Client: The target is a LysR family transcriptional regulator from Gammaproteobacteria, with this sequence: MENYSRANTGIDLNLIPVFIEIVRCGSMAKASVRLEMSRPAVSLALKRFNQLFDEPLFIRKGLYLEPTKKALELTHSLEQLMADIHHNIGAVNAEAEMV

The starting design is a 94-residue minibinder: SRKEVEELIEELGDVVMNAFFLLALEAGMPDEEALRRLEELFRALKKLIRENGEVAREVRRVFRKYENAENTIENLVKFLSELFEVAKKYGGLQ

Predicted complex (target, then binder):
Amino acid sequence: MENYSRANTGIDLNLIPVFIEIVRCGSMAKASVRLEMSRPAVSLALKRFNQLFDEPLFIRKGLYLEPTKKALELTHSLEQLMADIHHNIGAVNAEAEMV
Amino acid sequence: SRKEVEELIEELGDVVMNAFFLLALEAGMPDEEALRRLEELFRALKKLIRENGEVAREVRRVFRKYENAENTIENLVKFLSELFEVAKKYGGLQ
């Protein structure tokens, strides 16, 4: 059974860390190393993530890809969501330690 | 220099992945076999570039040929095909 993110929303939330890392690194090859994923897996994840949107998240500049302004804004929003998730988990753990 | 060789290998990895990503989006072909072939190409050229400066020069020539080419499926396919030809010419692929 796939994780709840795919079954409940129709969106594979596991694609989000891949997208964020590609934008942060500026390189799918560097992202694949940092994520410890194969290159095919990273390329497919980015393709699947991009297909969620009506417009491109990357444009070609020469032989390279650059994120669009919307991709950068999306990355910022998703980074905040991930930080909020980690913060809430940390808050629960801090309360448990007090007991 | 060895630093320039490693920079070319990083560049090659990105460029090959970017070309495939664009082809997959445009052609709608998430073909696992095609992805495997591209990984084999990268591994072959990476080894050859480290071992043979002539391969490094030929890869750079292909990069220069296509860096200002029109952004079309035909040019992306030709670009990848020329990289495969380099790998085959120097015995990195069968």
């Amino acid at each position: 059974m796939e994780n709840y993110s795919r079954a409940n929303t129709g969106i594979d939330l596991n694609l989000i860390p891949v997208f964020i890392e590609i934008v942060r690194c500026g390189s799918m090859a560097k992202a694949s190393v940092r994520l410890e994923m194969s290159r095919p897996a990273v390329s497919l994840a980015l393709k699947r993530f991009n297909q969620l949107f009506d417009e491109p998240l990357f444009i070609r500049k020469g032989l390279y890809l650059e994120p669009t302004k919307k991709a950068l804004e999306l990355t910022h929003s998703l980074e905040q969501l991930m930080a909020d998730i980690h913060h809430n988990i940390g808050a629960v753990n801090a309360e448990a330690e007090m007991v | 220099s060895r630093k320039e060789v490693e920079e070319l290998i990083e560049e090659l990895g990105d460029v090959v992945m970017n070309a495939f990503f664009l082809l997959a989006l445009e052609a709608g072909m998430p073909d696992e076999e095609a992805l495997r072939r591209l990984e084999e190409l990268f591994r072959a050229l990476k080894k050859l570039i480290r071992e043979n400066g002539e391969v490094a020069r030929e890869v750079r020539r292909v990069f220069r040929k296509y860096e200002n080419a029109e952004n079309t499926i035909e040019n992306l396919v030709k670009f990848l095909s020329e990289l495969f030809e380099v790998a085959k010419k120097y015995g990195g692929l069968q």

Consultant: Every structure and binding outcome discussed here is a computed prediction, not a measurement.

Client: Is binding to the target worse or better with V15W in the binder?

Consultant: Worse, by the prediction, so the starting design stays. Val15, in the binder's first helix, rests against the target's Leu63 and Tyr64. With tryptophan there is no reliable model of the complex, so new contacts cannot be read. The large ring probably does not fit where valine does.

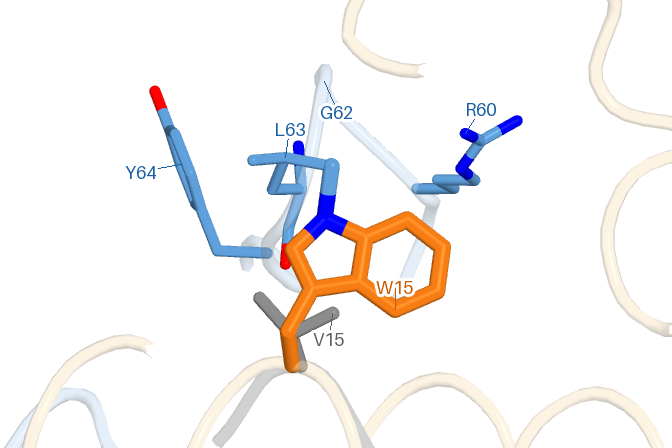
V15W, with the old side chain in gray, the new one in orange, and target residues Arg60, Gly62, Leu63 and Tyr64 in blue. Here and below, any dashes link polar atoms that lie close in one sampled model; the description keeps to bonds found in a majority of the models.

Client: What consequence does F42T have for binding?

Consultant: Essentially none is predicted, and the change is not kept. Phe42, in the binder's second helix, lies against target Arg39, which the shorter threonine hardly reaches. Binder Lys46 comes near that similarly charged arginine, and binder Asp14 loses its packing against target Ser27 and its hydrogen bonds to the Met28 and Ala29 backbone. These apparent costs do not show in the outcome.

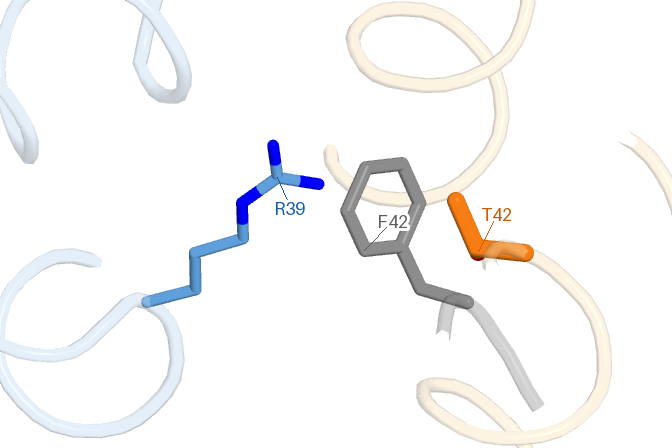
F42T beside target Arg39.

Client: Is L38Q tolerated without loss of affinity?

Consultant: Yes, and predicted affinity even improves greatly, making this the best design so far. Leu38, in the binder's second helix, has no consistent target contact, and glutamine only grazes target Ser43. Elsewhere, binder Leu25 gains contact with target Asn50, and binder Asp31 with target Leu44 and Lys47, although binder Asp14 loses its bonds to the target backbone. A polar residue here may let the helix settle better, but its own contact does not explain so large a gain.

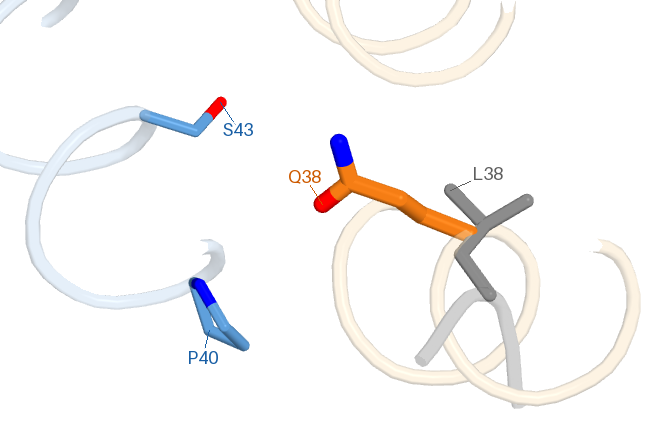
L38Q with target Pro40 and Ser43.

Client: I'm tempted to drop F63I from the panel. Would that mean missing a better binder?

Consultant: Yes, it is predicted to bind better, so it joins L38Q in the best design so far. Phe63, in the binder's third helix, leans on target Leu63, while isoleucine only brushes that residue and neighbouring Tyr64. However, binder Tyr66 now meets target Leu63, binder Glu39 meets target Pro40, and binder Asn71 hydrogen-bonds to the backbone of target Gly62. The smaller side chain may let its neighbours move closer.

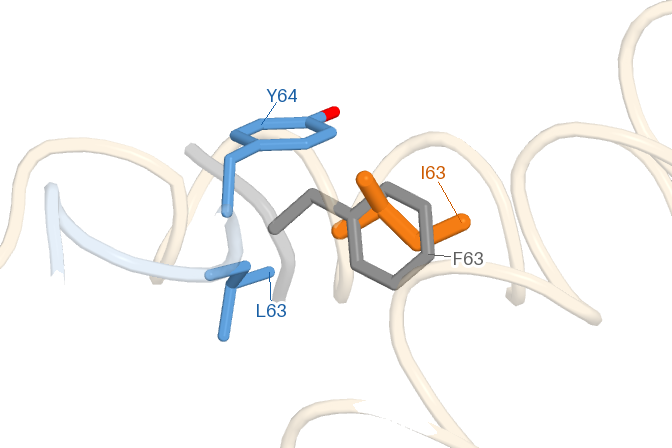
F63I with target Leu63 and Tyr64.

Client: Is the F21Y variant predicted to bind the target more strongly?

Consultant: No, it appears comparable to the best design so far and is not kept. Either ring, on the binder's first helix, nestles among the target's Met28, Leu46, Lys47 and Leu65. The added hydroxyl finds no hydrogen-bond partner in this largely nonpolar patch, and binder Asp14 loses its hydrogen bond to target Ser27.

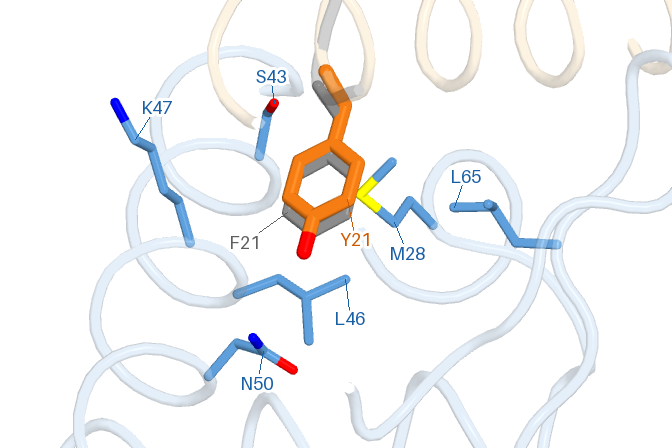
F21Y among target Met28, Leu46, Lys47 and Leu65.

Client: Does L25M reduce how well the binder holds onto the target?

Consultant: No, the modelled hold is about the same, and leucine stays. Leu25, in the binder's first helix, now only skims target Lys47 and Asn50. The longer methionine makes fuller contact with both, but touching these polar side chains seems to be worth little.

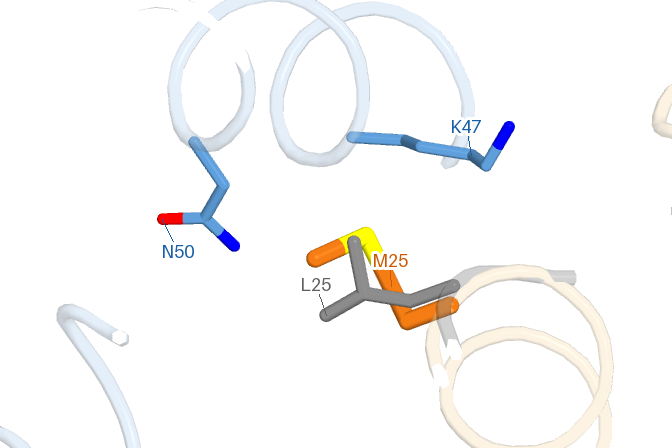
L25M with target Lys47 and Asn50.

Client: Is binding worse or better with E70Q?

Consultant: Neither, in the prediction, so it is left out. Glu70 sits in a binder loop at the fringe of target Arg60, as does the glutamine. Removing a negative charge near arginine could be costly, but this pair is probably too loosely associated to matter.

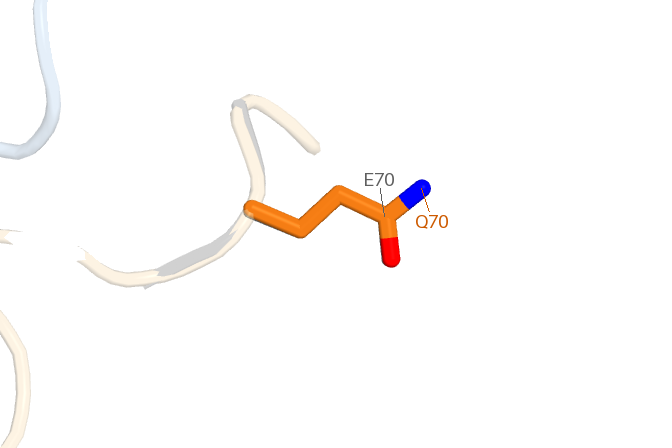
E70Q, with no target residue close enough to be drawn.

Client: What does Y66T do to binding?

Consultant: Predicted binding becomes far weaker, so tyrosine stays. Tyr66, in the binder's third helix, presses against target Leu63. Threonine does too, so the contacts alone do not explain the drop. A small polar side chain may cover the leucine much less well than a broad ring.

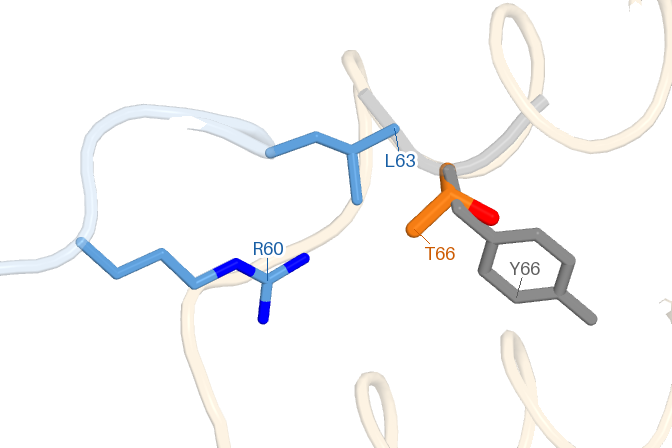
Y66T with target Arg60 and Leu63.

Client: Is L25D tolerated without loss of affinity?

Consultant: Yes, with computed affinity about unchanged, though it is not carried forward. Aspartate gives up the leucine's faint contact with target Lys47 and Asn50 and forms no salt bridge, while binder Met17 picks up target Ser43. Since leucine, methionine and aspartate fare alike, this position seems peripheral.

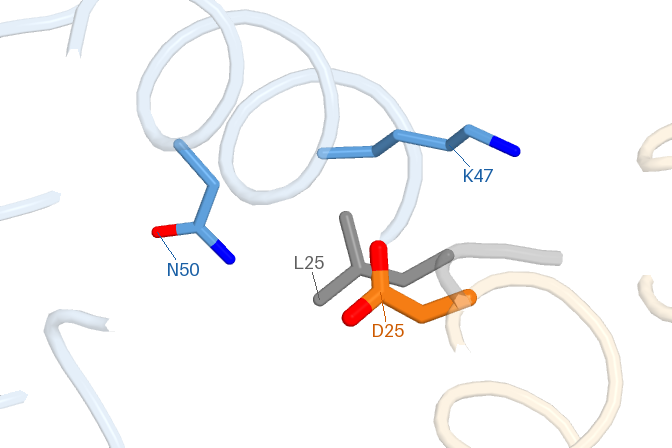
L25D with target Lys47 and Asn50.

Client: Would dropping L22Y mean missing a better binder?

Consultant: No, drop it; predicted binding declines. Leu22, in the binder's first helix, sits against target Arg60 and Leu65. Tyrosine keeps both and adds a hydrogen bond to the backbone of target Phe58. But binder Phe21 loses target Leu65, and binder Asn71 loses its bond to target Gly62. The larger ring may disturb its neighbours more than the new bond repays.

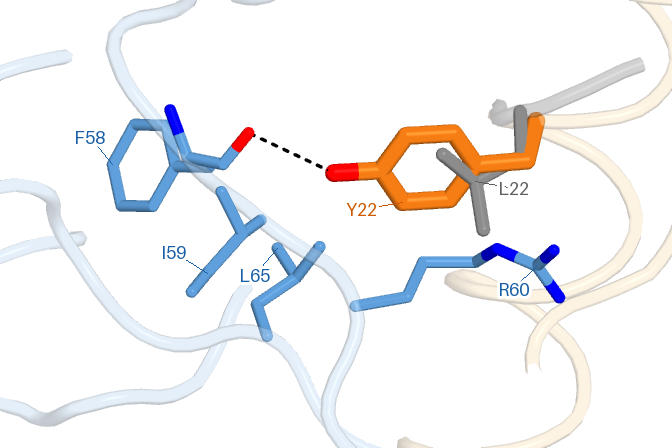
L22Y with target Phe58, Ile59, Arg60 and Leu65.

Client: Is the I73M variant predicted to bind more strongly?

Consultant: No, it appears comparable, and the best design so far stands. Ile73, in the binder's fourth helix, makes only glancing contact with target Arg60, and the more flexible methionine does no more.

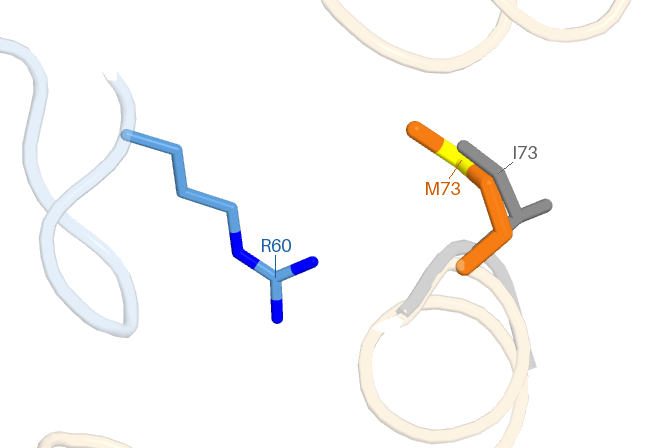
I73M with target Arg60.

Client: Does A24I loosen the binder's hold on the target?

Consultant: No, the predicted hold becomes firmer, and the change joins L38Q and F63I. Ala24, in the binder's first helix, touches target Lys47. Isoleucine keeps that contact and may cover more of the lysine's hydrocarbon stem. Binder Glu39 also gains packing and a salt bridge with target Arg39, so part of the benefit could be indirect.

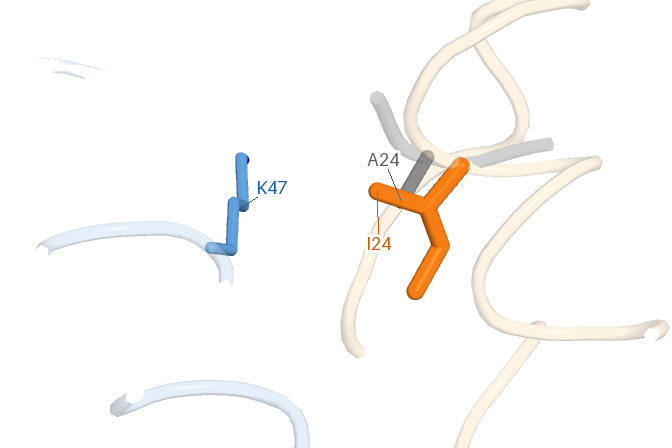
A24I beside target Lys47.

Client: Is binding worse or better with F79S?

Consultant: It is expected to be worse than in the best design so far, so phenylalanine stays. Phe79 reaches from the binder's fourth helix to target Leu63, which serine scarcely contacts. Binder Ile63 closes in on that leucine, and binder Asp14 bonds to the backbone of target Ala29, but these apparently cannot replace the ring's nonpolar cover.

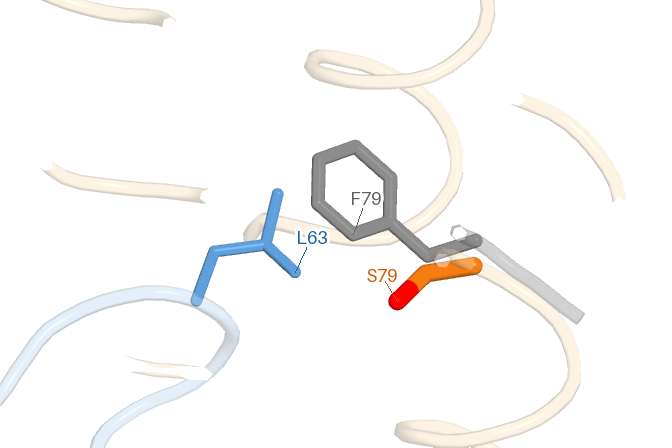
F79S with target Leu63.

Client: What consequence does N71D have?

Consultant: Predicted binding is about unchanged, and asparagine stays. Asn71, in a binder loop, lies against target Arg60 and hydrogen-bonds to its side chain, its backbone and the backbone of target Gly62. Aspartate keeps the packing and the Gly62 bond but holds Arg60 through a salt bridge, while binder Glu67 gains contact with target Leu63. It looks like an even trade.

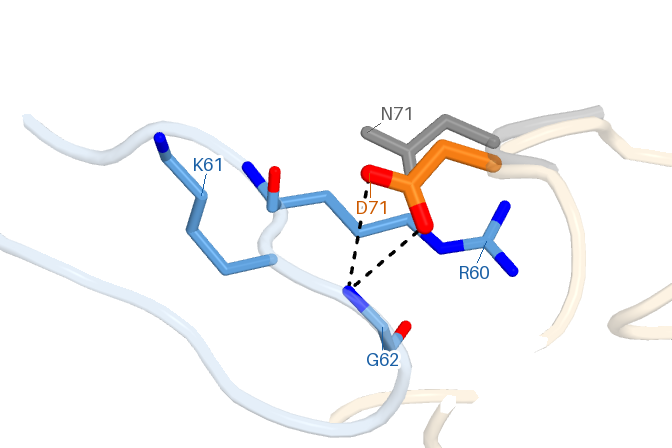
N71D with target Arg60, Lys61 and Gly62.

Client: Is F42Y tolerated?

Consultant: Yes, with similar predicted affinity, and it is not adopted. Tyrosine lies against target Arg39 just as phenylalanine does. Threonine is also neutral in the starting design, which suggests that a ring here contributes little.

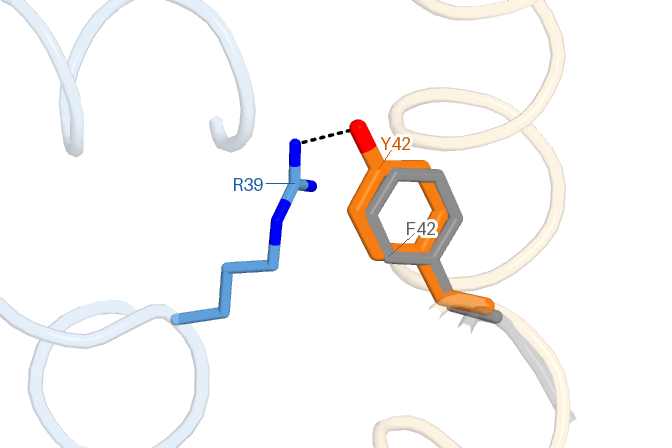
F42Y beside target Arg39.

Client: If I drop E11V, do I miss a better binder?

Consultant: No, it is predicted to bind about the same, so glutamate stays. Glu11, in the binder's first helix, hydrogen-bonds to target Tyr64, which valine only brushes. Binder Glu10 gains a salt bridge with target Lys30, and binder Glu67 meets target Leu63, perhaps offsetting the lost bond.

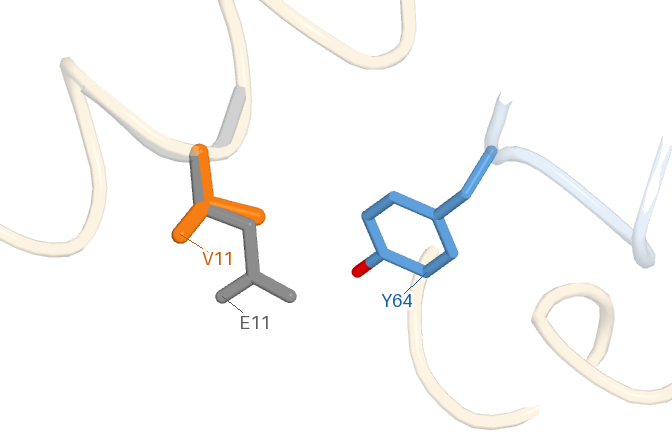
E11V with target Tyr64.

Client: Which design comes out best overall?

Consultant: The one combining L38Q, F63I and A24I. It is predicted to bind far better than the starting design, with a confidently modelled interface: SRKEVEELIEELGDVVMNAFFLLILEAGMPDEEALRRQEELFRALKKLIRENGEVAREVRRVIRKYENAENTIENLVKFLSELFEVAKKYGGLQ

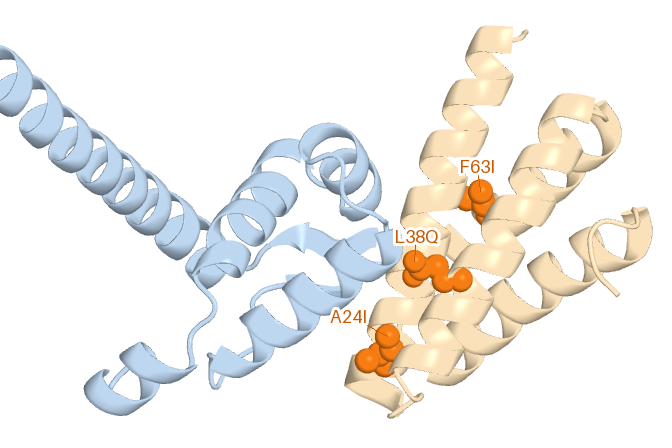
The whole final complex, with the target in pale blue, the binder in pale orange and the side chains changed by A24I, L38Q and F63I as orange spheres.

Client: What does this target want from a binder?

Consultant: The predictions favor a largely nonpolar face on the binder's first helix. There, Val15, Met17, Phe21, Leu22 and Ile24 cover a target surface that includes Met28, Val42, Leu46, Lys47, Leu63 and Leu65, with isoleucine preferred to alanine at 24. Around target Leu63, they favor rings at binder positions 66 and 79 but the smaller isoleucine at 63. At binder position 38, glutamine is strongly preferred to leucine despite making little contact.

Polar partners complete the modelled interface. Binder Asp14 bonds to target Ser27, binder Asn18 to the backbone of target Leu63, and binder Asn71 to target Arg60 and Gly62, where aspartate serves about as well. The binder's acidic Asp31 and Glu39 pair with target Lys47 and Arg39.

The predictions disfavor bulky rings at binder positions 15 and 22, and small polar residues at 79 and especially 66. Positions 11, 25, 42, 70 and 73 tolerate the changes tried, and 21 accepts either ring. An added contact does not by itself improve predicted binding, so judge each change together with what happens to its neighbours.